Student: Which surface does this minibinder cover on its target, 8-oxo-dGTP diphosphatase from Betaproteobacteria?

The target sequence is MKKIVTAAIILNESRVLIGRRKPNQALGAYWEFPGGKVENGESLVDCLKRELQEELGVNAKVSEDIFMLVDHTYDGGEIQLIAMLADIGDQQPVGTVHDFLAWAPIEELSSYKLAPADLPIAQKIIQKFGQ

The starting binder is GNYEKYSKKEIRKILEENGFEEFLEELGEQLYILAKVDDDMEEFLDELTIEELKDLVVEFFEENPEYFENYLEGEWSEVFKGFAEFLKEIVENQ

The predicted pose of the binder on its target:
């Protein structure tokens, strides 16, 4: 069964919001774009709004446009990672599942240890919004 | 076929001599994805130490010598599939 996971691209000037999950001793600590699994009955937009409220404490305006869709095959299944732009205005995000949040300069995204699944999204952000 | 059986101590030694760190790094990437789509697995993995993960890999290979042969032959994607099923059974029996 294919699972759908959303990811938020939240921009402020030349920076994008990323979060690092609290350290997992077995899996290490990756930076990632905030988001989560689509639950039954949710639209992509509603899913990402819910996840951003839960993970960052913000009420986001989420674009219906898909910024990027990445298919990943994992052990015995497939996921579809869907990145969408989100606007949080002047709200200050507060991590609930991440031990660090960073407004990462877009041109420096490649210096962060991003989850491998998020690398194509980061590359597109750099390409589209870099400089 | 007929698969050679190894003790846990032998398996651990062979792993450490044959790319265990690289294997664990690739395994970690697979498990990260699995955790994003399986809440029970995520909860299980969040409490697991790296040494406990290593012990589970050794136990997996001891119980499943056909997968240990896949590991030695460089067929790691088959190993990842088998190990994911091994973990799912552990999580389901909790």
């Amino acid at each position: 069964m294919k699972k759908i996971v959303t990811a938020a691209i939240i921009l402020n000037e030349s920076r994008v919001l990323i979060g690092r999950r609290k350290p997992n001793q077995a899996l290490g600590a990756y930076w990632e774009f905030p988001g989560g699994k689509v639950e039954n009955g949710e639209s992509l937009v509603d899913c990402l709004k819910r996840e951003l409220q839960e993970e960052l404490g913000v009420n986001a305006k989420v674009s219906e446009d898909i910024f990027m869709l990445v298919d990943h095959t994992y052990d015995g299944g497939e996921i579809q990672l869907i990145a969408m732009l989100a606007d949080i205005g002047d709200q200050q995000p507060v991590g609930t599942v991440h031990d660090f949040l960073a407004w990462a300069p877009i041109e420096e995204l490649s210096s962060y240890k991003l989850a491998p699944a998020d690398l194509p999204i980061a590359q597109k952000i750099i390409q589209k919004f870099g400089q | 076929g007929n698969y050679e059986k190894y003790s846990k101590k032998e398996i651990r030694k062979i792993l450490e001599e044959n790319g265990f760190e690289e294997f664990l790094e690739e395994l970690g990437e697979q498990l990260y994805i699995l955790a994003k789509v399986d809440d029970d697995m995520e909860e299980f993995l969040d409490e697991l130490t790296i040494e406990e993960l290593k012990d589970l890999v050794v136990e997996f290979f001891e119980e499943n010598p056909e997968y240990f042969e896949n590991y030695l032959e460089g067929e790691w994607s088959e190993v990842f599939k088998g190990f994911a099923e091994f973990l799912k059974e552990i999580v389901e029996n909790q």

Tutor: It covers a patch formed by target Tyr74, Ile79 and Pro116, the charged Arg21, Glu32 and Asp75, and a loop including Asn24 through Leu27. Every structure and binding outcome here is computed, not measured.

Student: Could leucine in place of Glu29 and phenylalanine in place of Ile33 weaken the interaction? Binder Glu29 rests on target Pro116, and Ile33 on target Tyr74 and Ile79.

Tutor: Unlikely; they should strengthen it, and this variant becomes the parent for further substitutions. Leu29 adds target Tyr30, while Phe33 adds target His72, Pro116 and Ala117. Together they probably bury more nonpolar surface, although binder Leu48 loses its backbone hydrogen bond to target Ala26.

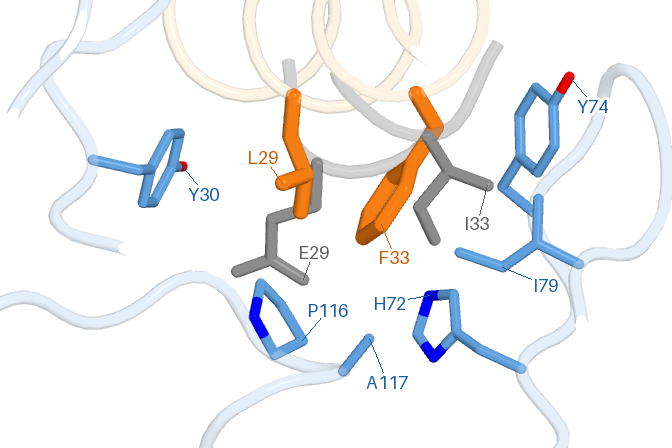
Leucine in place of Glu29 and phenylalanine in place of Ile33, with old side chains gray, new ones orange, and target Tyr30, Tyr74, Pro116 and neighbors blue. Throughout, dashed lines are the polar contacts of just the one model drawn; the text counts only contacts that most of the models share.

Student: Binder Leu24 and Glu25 graze target Ala26 and Lys113 respectively, and Ile50 leans on that alanine. Does the variant with methionine in place of Leu24, arginine in place of Glu25 and leucine in place of Ile50 lose affinity?

Tutor: Yes, predicted affinity falls, so the parent stays. Met24 and Arg25 find no lasting partner, and Leu50 shifts to target Gln25. Binder Gln30 loses a hydrogen bond to target Asp75, which may contribute.

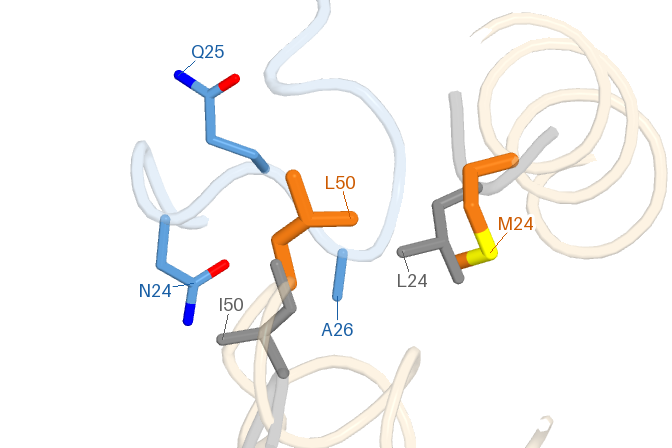
Leucine in place of Ile50 and methionine in place of Leu24, with target Asn24, Gln25 and Ala26.

Student: Do glutamate in place of Lys9 and threonine in place of Val37 disrupt association? Binder Lys9 has no steady partner, while Val37 meets target Lys3.

Tutor: No, modelled association is about the same, and the parent is kept. Glu9 stays off the target, and Thr37 still meets target Lys3, plausibly because threonine resembles valine in shape.

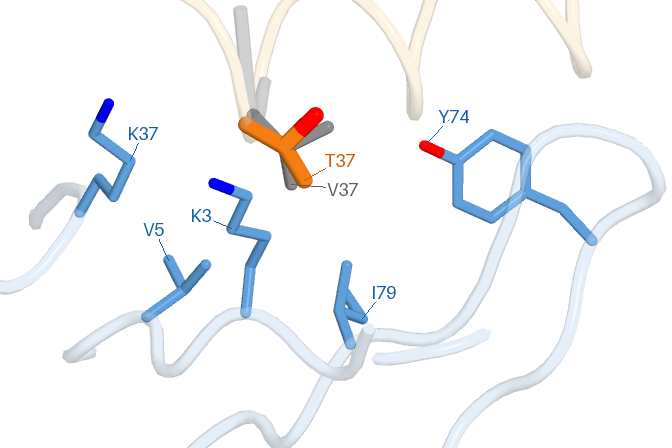
Threonine in place of Val37, with target Lys3, Tyr74 and Ile79.

Student: Could threonine in place of Val37 weaken the interaction when paired with methionine in place of Ala84, which makes no lasting target contact?

Tutor: Unlikely; the pair should strengthen it greatly, and both are carried forward. Met84 reaches from the sixth helix to target Tyr74, Asp75 and Gly76, and Thr37 now hydrogen-bonds to that tyrosine. Since the previous threonine variant is neutral, methionine's reach probably matters, though the two may cooperate.

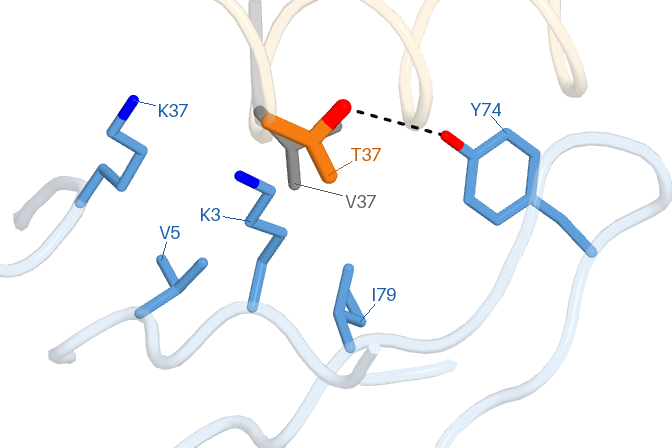
Threonine in place of Val37, with target Lys3, Val5 and Tyr74.

Student: Binder Leu31 lies against target Leu27, and Leu34 skims target Tyr74. Does the variant with aspartate in place of Leu31 and phenylalanine in place of Leu34 lose affinity?

Tutor: Yes, a large loss is predicted. Both keep their partners, but Asp31 sets a charge against a hydrophobic side chain, which is probably costly. Binder Met84 also leaves target Asp75.

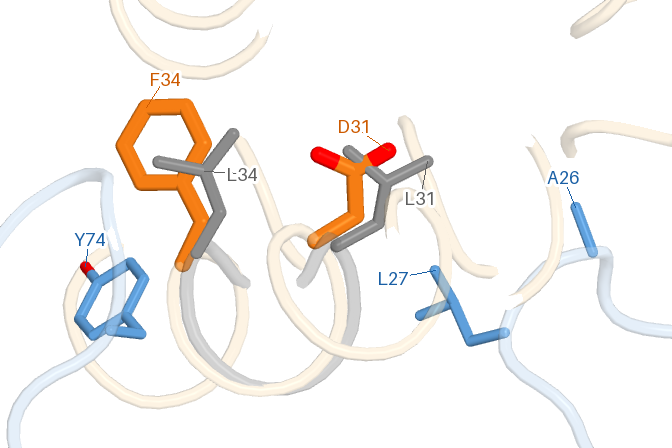
Aspartate in place of Leu31 and phenylalanine in place of Leu34, with target Leu27 and Tyr74.

Student: Binder Gln30 hydrogen-bonds to the backbone and side chain of target Asp75. Do methionine in place of Gln30 and phenylalanine in place of Leu31, beside target Leu27, disrupt association?

Tutor: Yes, computed association is severely disrupted. Met30 rests on target Tyr74 but cannot supply those hydrogen bonds. Phe31 stays on target Leu27 while binder Leu45 loses it, perhaps through crowding.

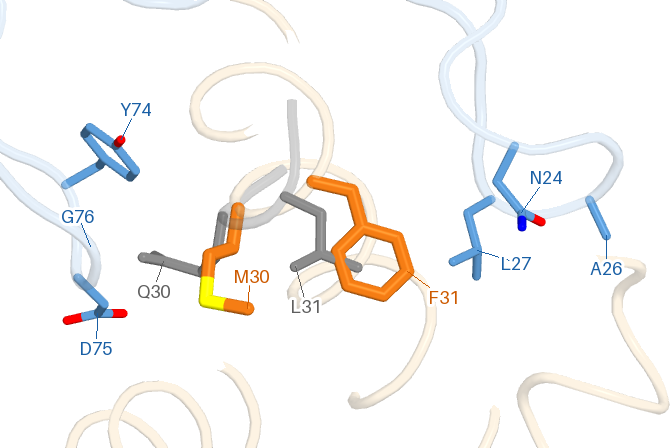
Methionine in place of Gln30 and phenylalanine in place of Leu31, with target Leu27, Tyr74 and Asp75.

Student: Could tyrosine in place of Leu31 and alanine in place of Leu45 weaken the interaction? Both leucines touch target Leu27.

Tutor: Yes, they are expected to weaken it greatly. Both replacements still touch that residue, but binder Gln30 loses a hydrogen bond to target Asp75, and Met84 leaves target Tyr74. The altered sizes may shift how the binder sits.

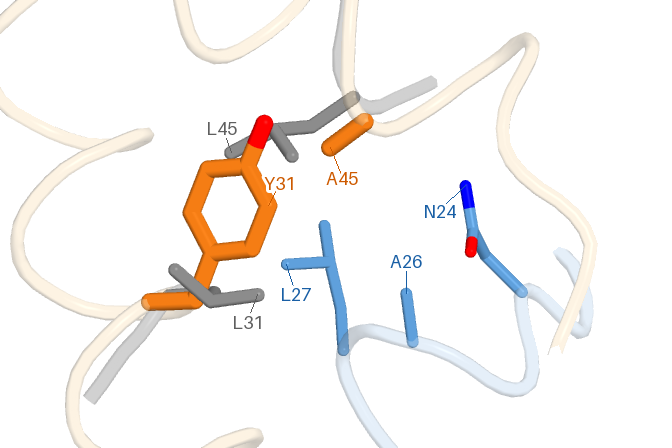
Tyrosine in place of Leu31 and alanine in place of Leu45, with target Asn24, Ala26 and Leu27.

Student: Binder Phe33 spans target His72, Tyr74, Ile79, Pro116 and Ala117, and Ser77 hydrogen-bonds to target Asp75. Does the variant with methionine in place of Phe33 and histidine in place of Ser77 lose affinity?

Tutor: Yes, modelled affinity drops. His77 keeps the hydrogen bond, but Met33 misses target Pro116 and Ala117, suggesting that a flexible chain fills this space less well than a ring.

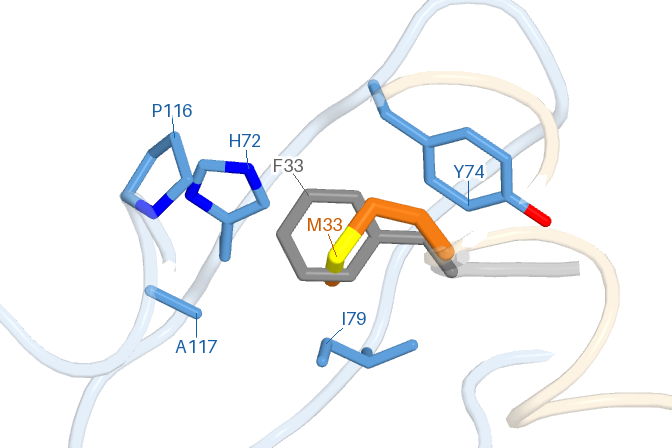
Methionine in place of Phe33, with target His72, Tyr74, Ile79, Pro116 and Ala117.

Student: Do threonine in place of Phe33, on that same patch, and isoleucine in place of Leu45 disrupt association? Leu45 touches target Leu27, and its backbone bonds to target Asn24.

Tutor: Yes, the predicted disruption is large. Thr33 retains only target Tyr74 and Ile79, probably being too small to span the patch. Ile45 keeps its packing but loses the hydrogen bond, so either substitution could contribute.

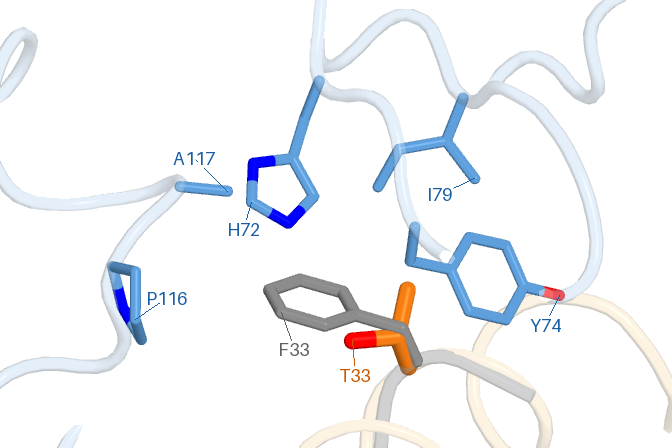
Threonine in place of Phe33, with target His72, Tyr74, Ile79, Pro116 and Ala117.

Student: Binder Glu47 brushes target Asn24, and Phe80 lies on target Asp75. Could arginine in place of Glu47 and leucine in place of Phe80 weaken the interaction?

Tutor: Yes, it should be much weaker. Both keep their contacts, so the cause may be indirect: target Asp75 loses a hydrogen bond from binder Gln30 and ends up near binder Glu26, another negative charge.

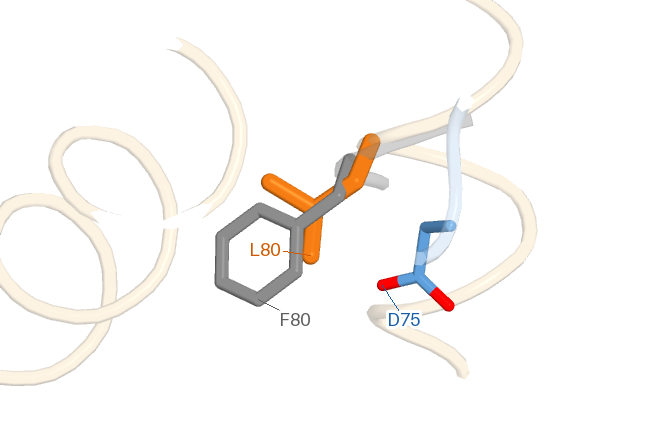
Leucine in place of Phe80, with target Asp75.

Student: Binder Leu48 grazes target Asn24 and Ala26, Ile50 now meets target Gln25, and Lys81 touches target Asp75. Does the variant with valine in place of Leu48, valine in place of Ile50 and arginine in place of Lys81 lose affinity?

Tutor: No, it gains predicted affinity and becomes the parent. Val48 and Val50 form backbone-to-backbone hydrogen bonds with target Ala26 and Asn24 respectively, and Arg81 makes a salt bridge with target Asp75. Smaller side chains may let the backbones approach, but no single substitution can take the credit.

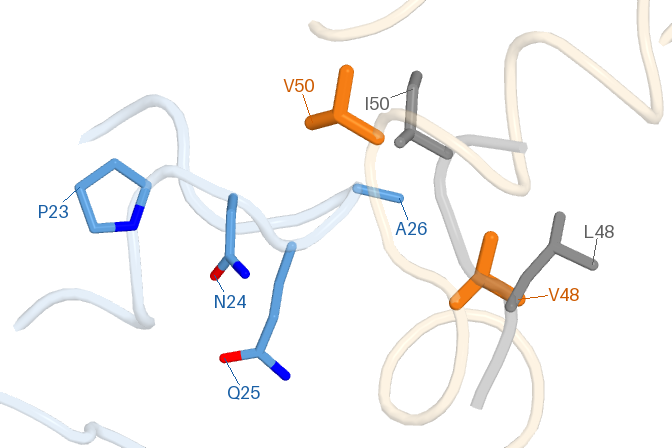
Valine in place of both Leu48 and Ile50, with target Pro23 through Ala26.

Student: In this parent, Leu34 touches target Tyr74 and Ala35 touches target Leu27. Do phenylalanine in place of Leu34 and arginine in place of Ala35 disrupt association?

Tutor: Yes, modelled association suffers greatly. Both contacts persist, but Arg35 also presses against target Arg21, where like charges probably repel. Phe34 may share the blame, as the earlier variant containing it also fares poorly.

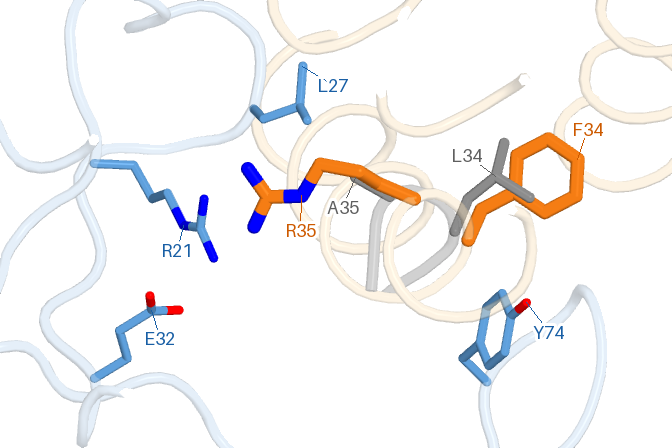
Phenylalanine in place of Leu34 and arginine in place of Ala35, with target Arg21, Leu27 and Tyr74.

Student: Could isoleucine in place of Gln30 and leucine in place of Val48 weaken the interaction? The parent residues hydrogen-bond to target Asp75 and Ala26 respectively.

Tutor: Yes, a far weaker interaction is expected. Ile30 touches target Tyr74 and Asp75 without hydrogen bonding, and the Leu48 backbone switches to target Asn24. Binder Asp46 also loses its salt bridge to target Arg21. Together, the lost polar contacts probably explain it.

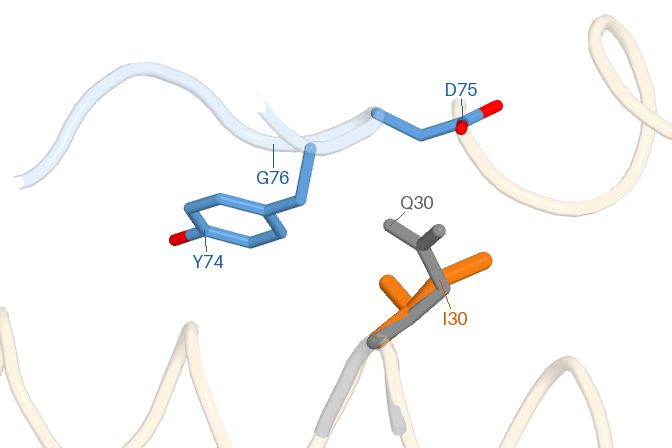
Isoleucine in place of Gln30, with target Tyr74, Asp75 and Gly76.

Student: Binder Tyr32 sits against target Tyr30 and Ala115 and hydrogen-bonds to target Glu32. Binder Leu53 skims target Ala26, and Ser77 bonds to target Asp75. Does the variant with phenylalanine in place of Tyr32, glutamine in place of Leu53 and proline in place of Ser77 lose affinity?

Tutor: Yes, computed affinity declines. Gln53 settles on target Ala26, but Phe32 leaves target Tyr30, and neither Phe32 nor Pro77 keeps its hydrogen bond. The missing hydroxyls probably matter, and proline may also strain its helix.

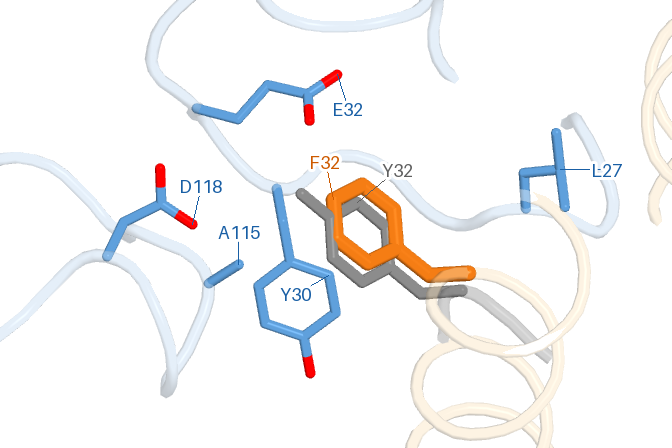
Phenylalanine in place of Tyr32, with target Tyr30, Glu32 and Ala115.

Student: Do lysine in place of Glu25, which brushes target Lys113, and valine in place of Leu45, which rests on target Leu27, disrupt association?

Tutor: Yes, severe disruption is predicted. Lys25 has no stable partner, and Val45 merely grazes target Pro23 and Asn24, apparently too short to reach the leucine. The salt bridge from binder Asp46 to target Arg21 also disappears.

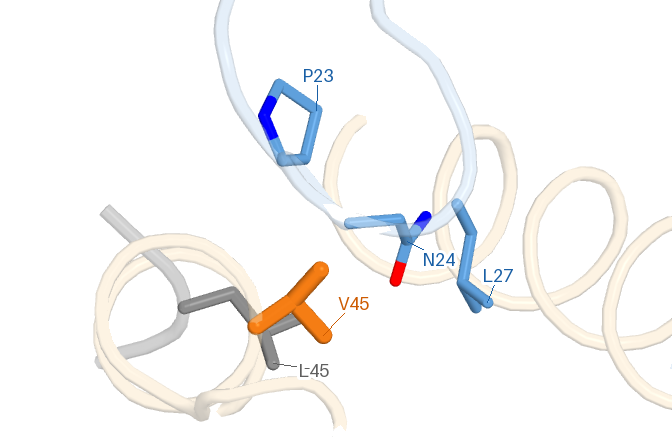
Valine in place of Leu45, with target Pro23, Asn24 and Leu27.

Student: Could tyrosine in place of Phe33, on the patch around target Tyr74, and arginine in place of Leu45, against target Leu27, weaken the interaction?

Tutor: Yes, they are predicted to weaken it. Tyr33 keeps the ring's contacts and adds a hydrogen bond to the backbone of target Ala117. Arg45 makes only glancing contacts, including target Arg21 and Leu27, so lost packing there may outweigh the new bond.

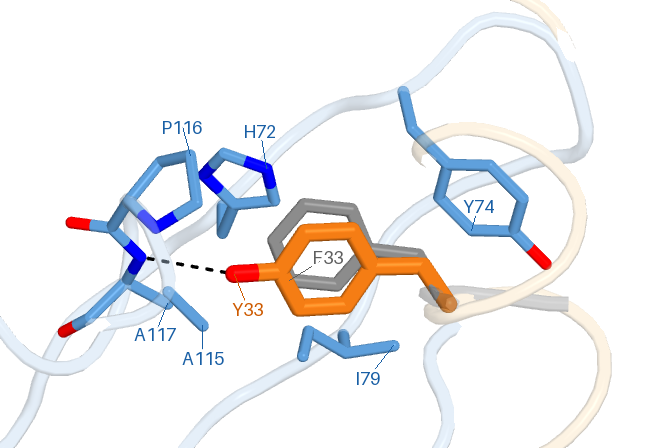
Tyrosine in place of Phe33, with target His72, Tyr74, Pro116 and Ala117.

Student: Does the variant with lysine in place of Tyr32 and aspartate in place of Leu45 lose affinity? The tyrosine meets target Tyr30, Glu32 and Ala115, and the leucine meets target Leu27.

Tutor: Yes, expected affinity falls sharply. No reliable bound arrangement emerges, so contacts cannot explain the result. Placing charges at two packing positions is a plausible cause.

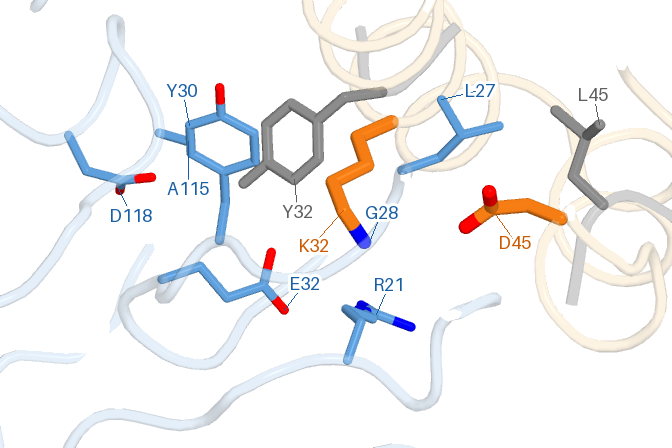
Lysine in place of Tyr32 and aspartate in place of Leu45, with target Leu27, Tyr30 and Glu32.

Student: Do alanine in place of Tyr32, arginine in place of Phe33 and arginine in place of Asp39 disrupt association? The rings cover the surface around target Tyr30 and Tyr74, while Asp39 lies near the like-charged target Glu39.

Tutor: Yes, predicted association is badly disrupted. The binder cannot be placed with confidence, so new contacts are unknown. Losing both rings probably outweighs any relief of charge repulsion.

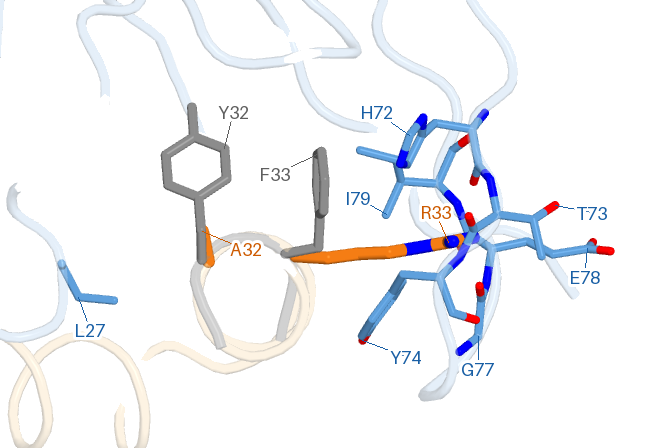
Arginine in place of Phe33 and alanine in place of Tyr32, laid onto the parent's pose, with target Leu27, His72, Tyr74 and Ile79.

Student: Which design is best overall?

Tutor: The current parent, which differs from the start by carrying Leu29, Phe33, Thr37, Val48, Val50, Arg81 and Met84. It is predicted to bind far better, with a confidently modelled interface.

Its sequence is GNYEKYSKKEIRKILEENGFEEFLEELGLQLYFLAKTDDDMEEFLDEVTVEELKDLVVEFFEENPEYFENYLEGEWSEVFRGFMEFLKEIVENQ

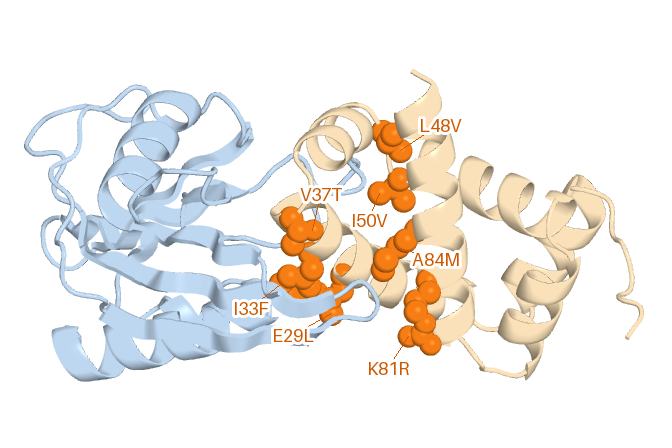
The whole final complex, with the target pale blue, the binder pale orange, and side chains that differ from the start as orange spheres.

Student: What does this target want from a binder?

Tutor: The predictions favor a second helix with leucine at 29, tyrosine at 32 and an aromatic ring at 33, covering target Tyr30, Tyr74, Ile79 and Pro116. Polar partners surround this core. Binder Gln30, Ser77 and Arg81 engage target Asp75, with Phe80 and Met84 packed alongside. Binder Tyr32 and Lys36 pair with target Glu32, binder Thr37 with target Tyr74, and binder Glu42 and Asp46 with target Arg21. Along the target loop from Asn24 to Leu27, the favored binder residues are leucines at 31 and 45 and compact valines at 48 and 50.

Because the substitutions come in groups, individual roles remain inferences. Still, the predictions argue against removing the rings at binder positions 32 and 33, making 30 nonpolar, charging or enlarging 31, charging or shortening 45, and placing a positive charge beside target Arg21.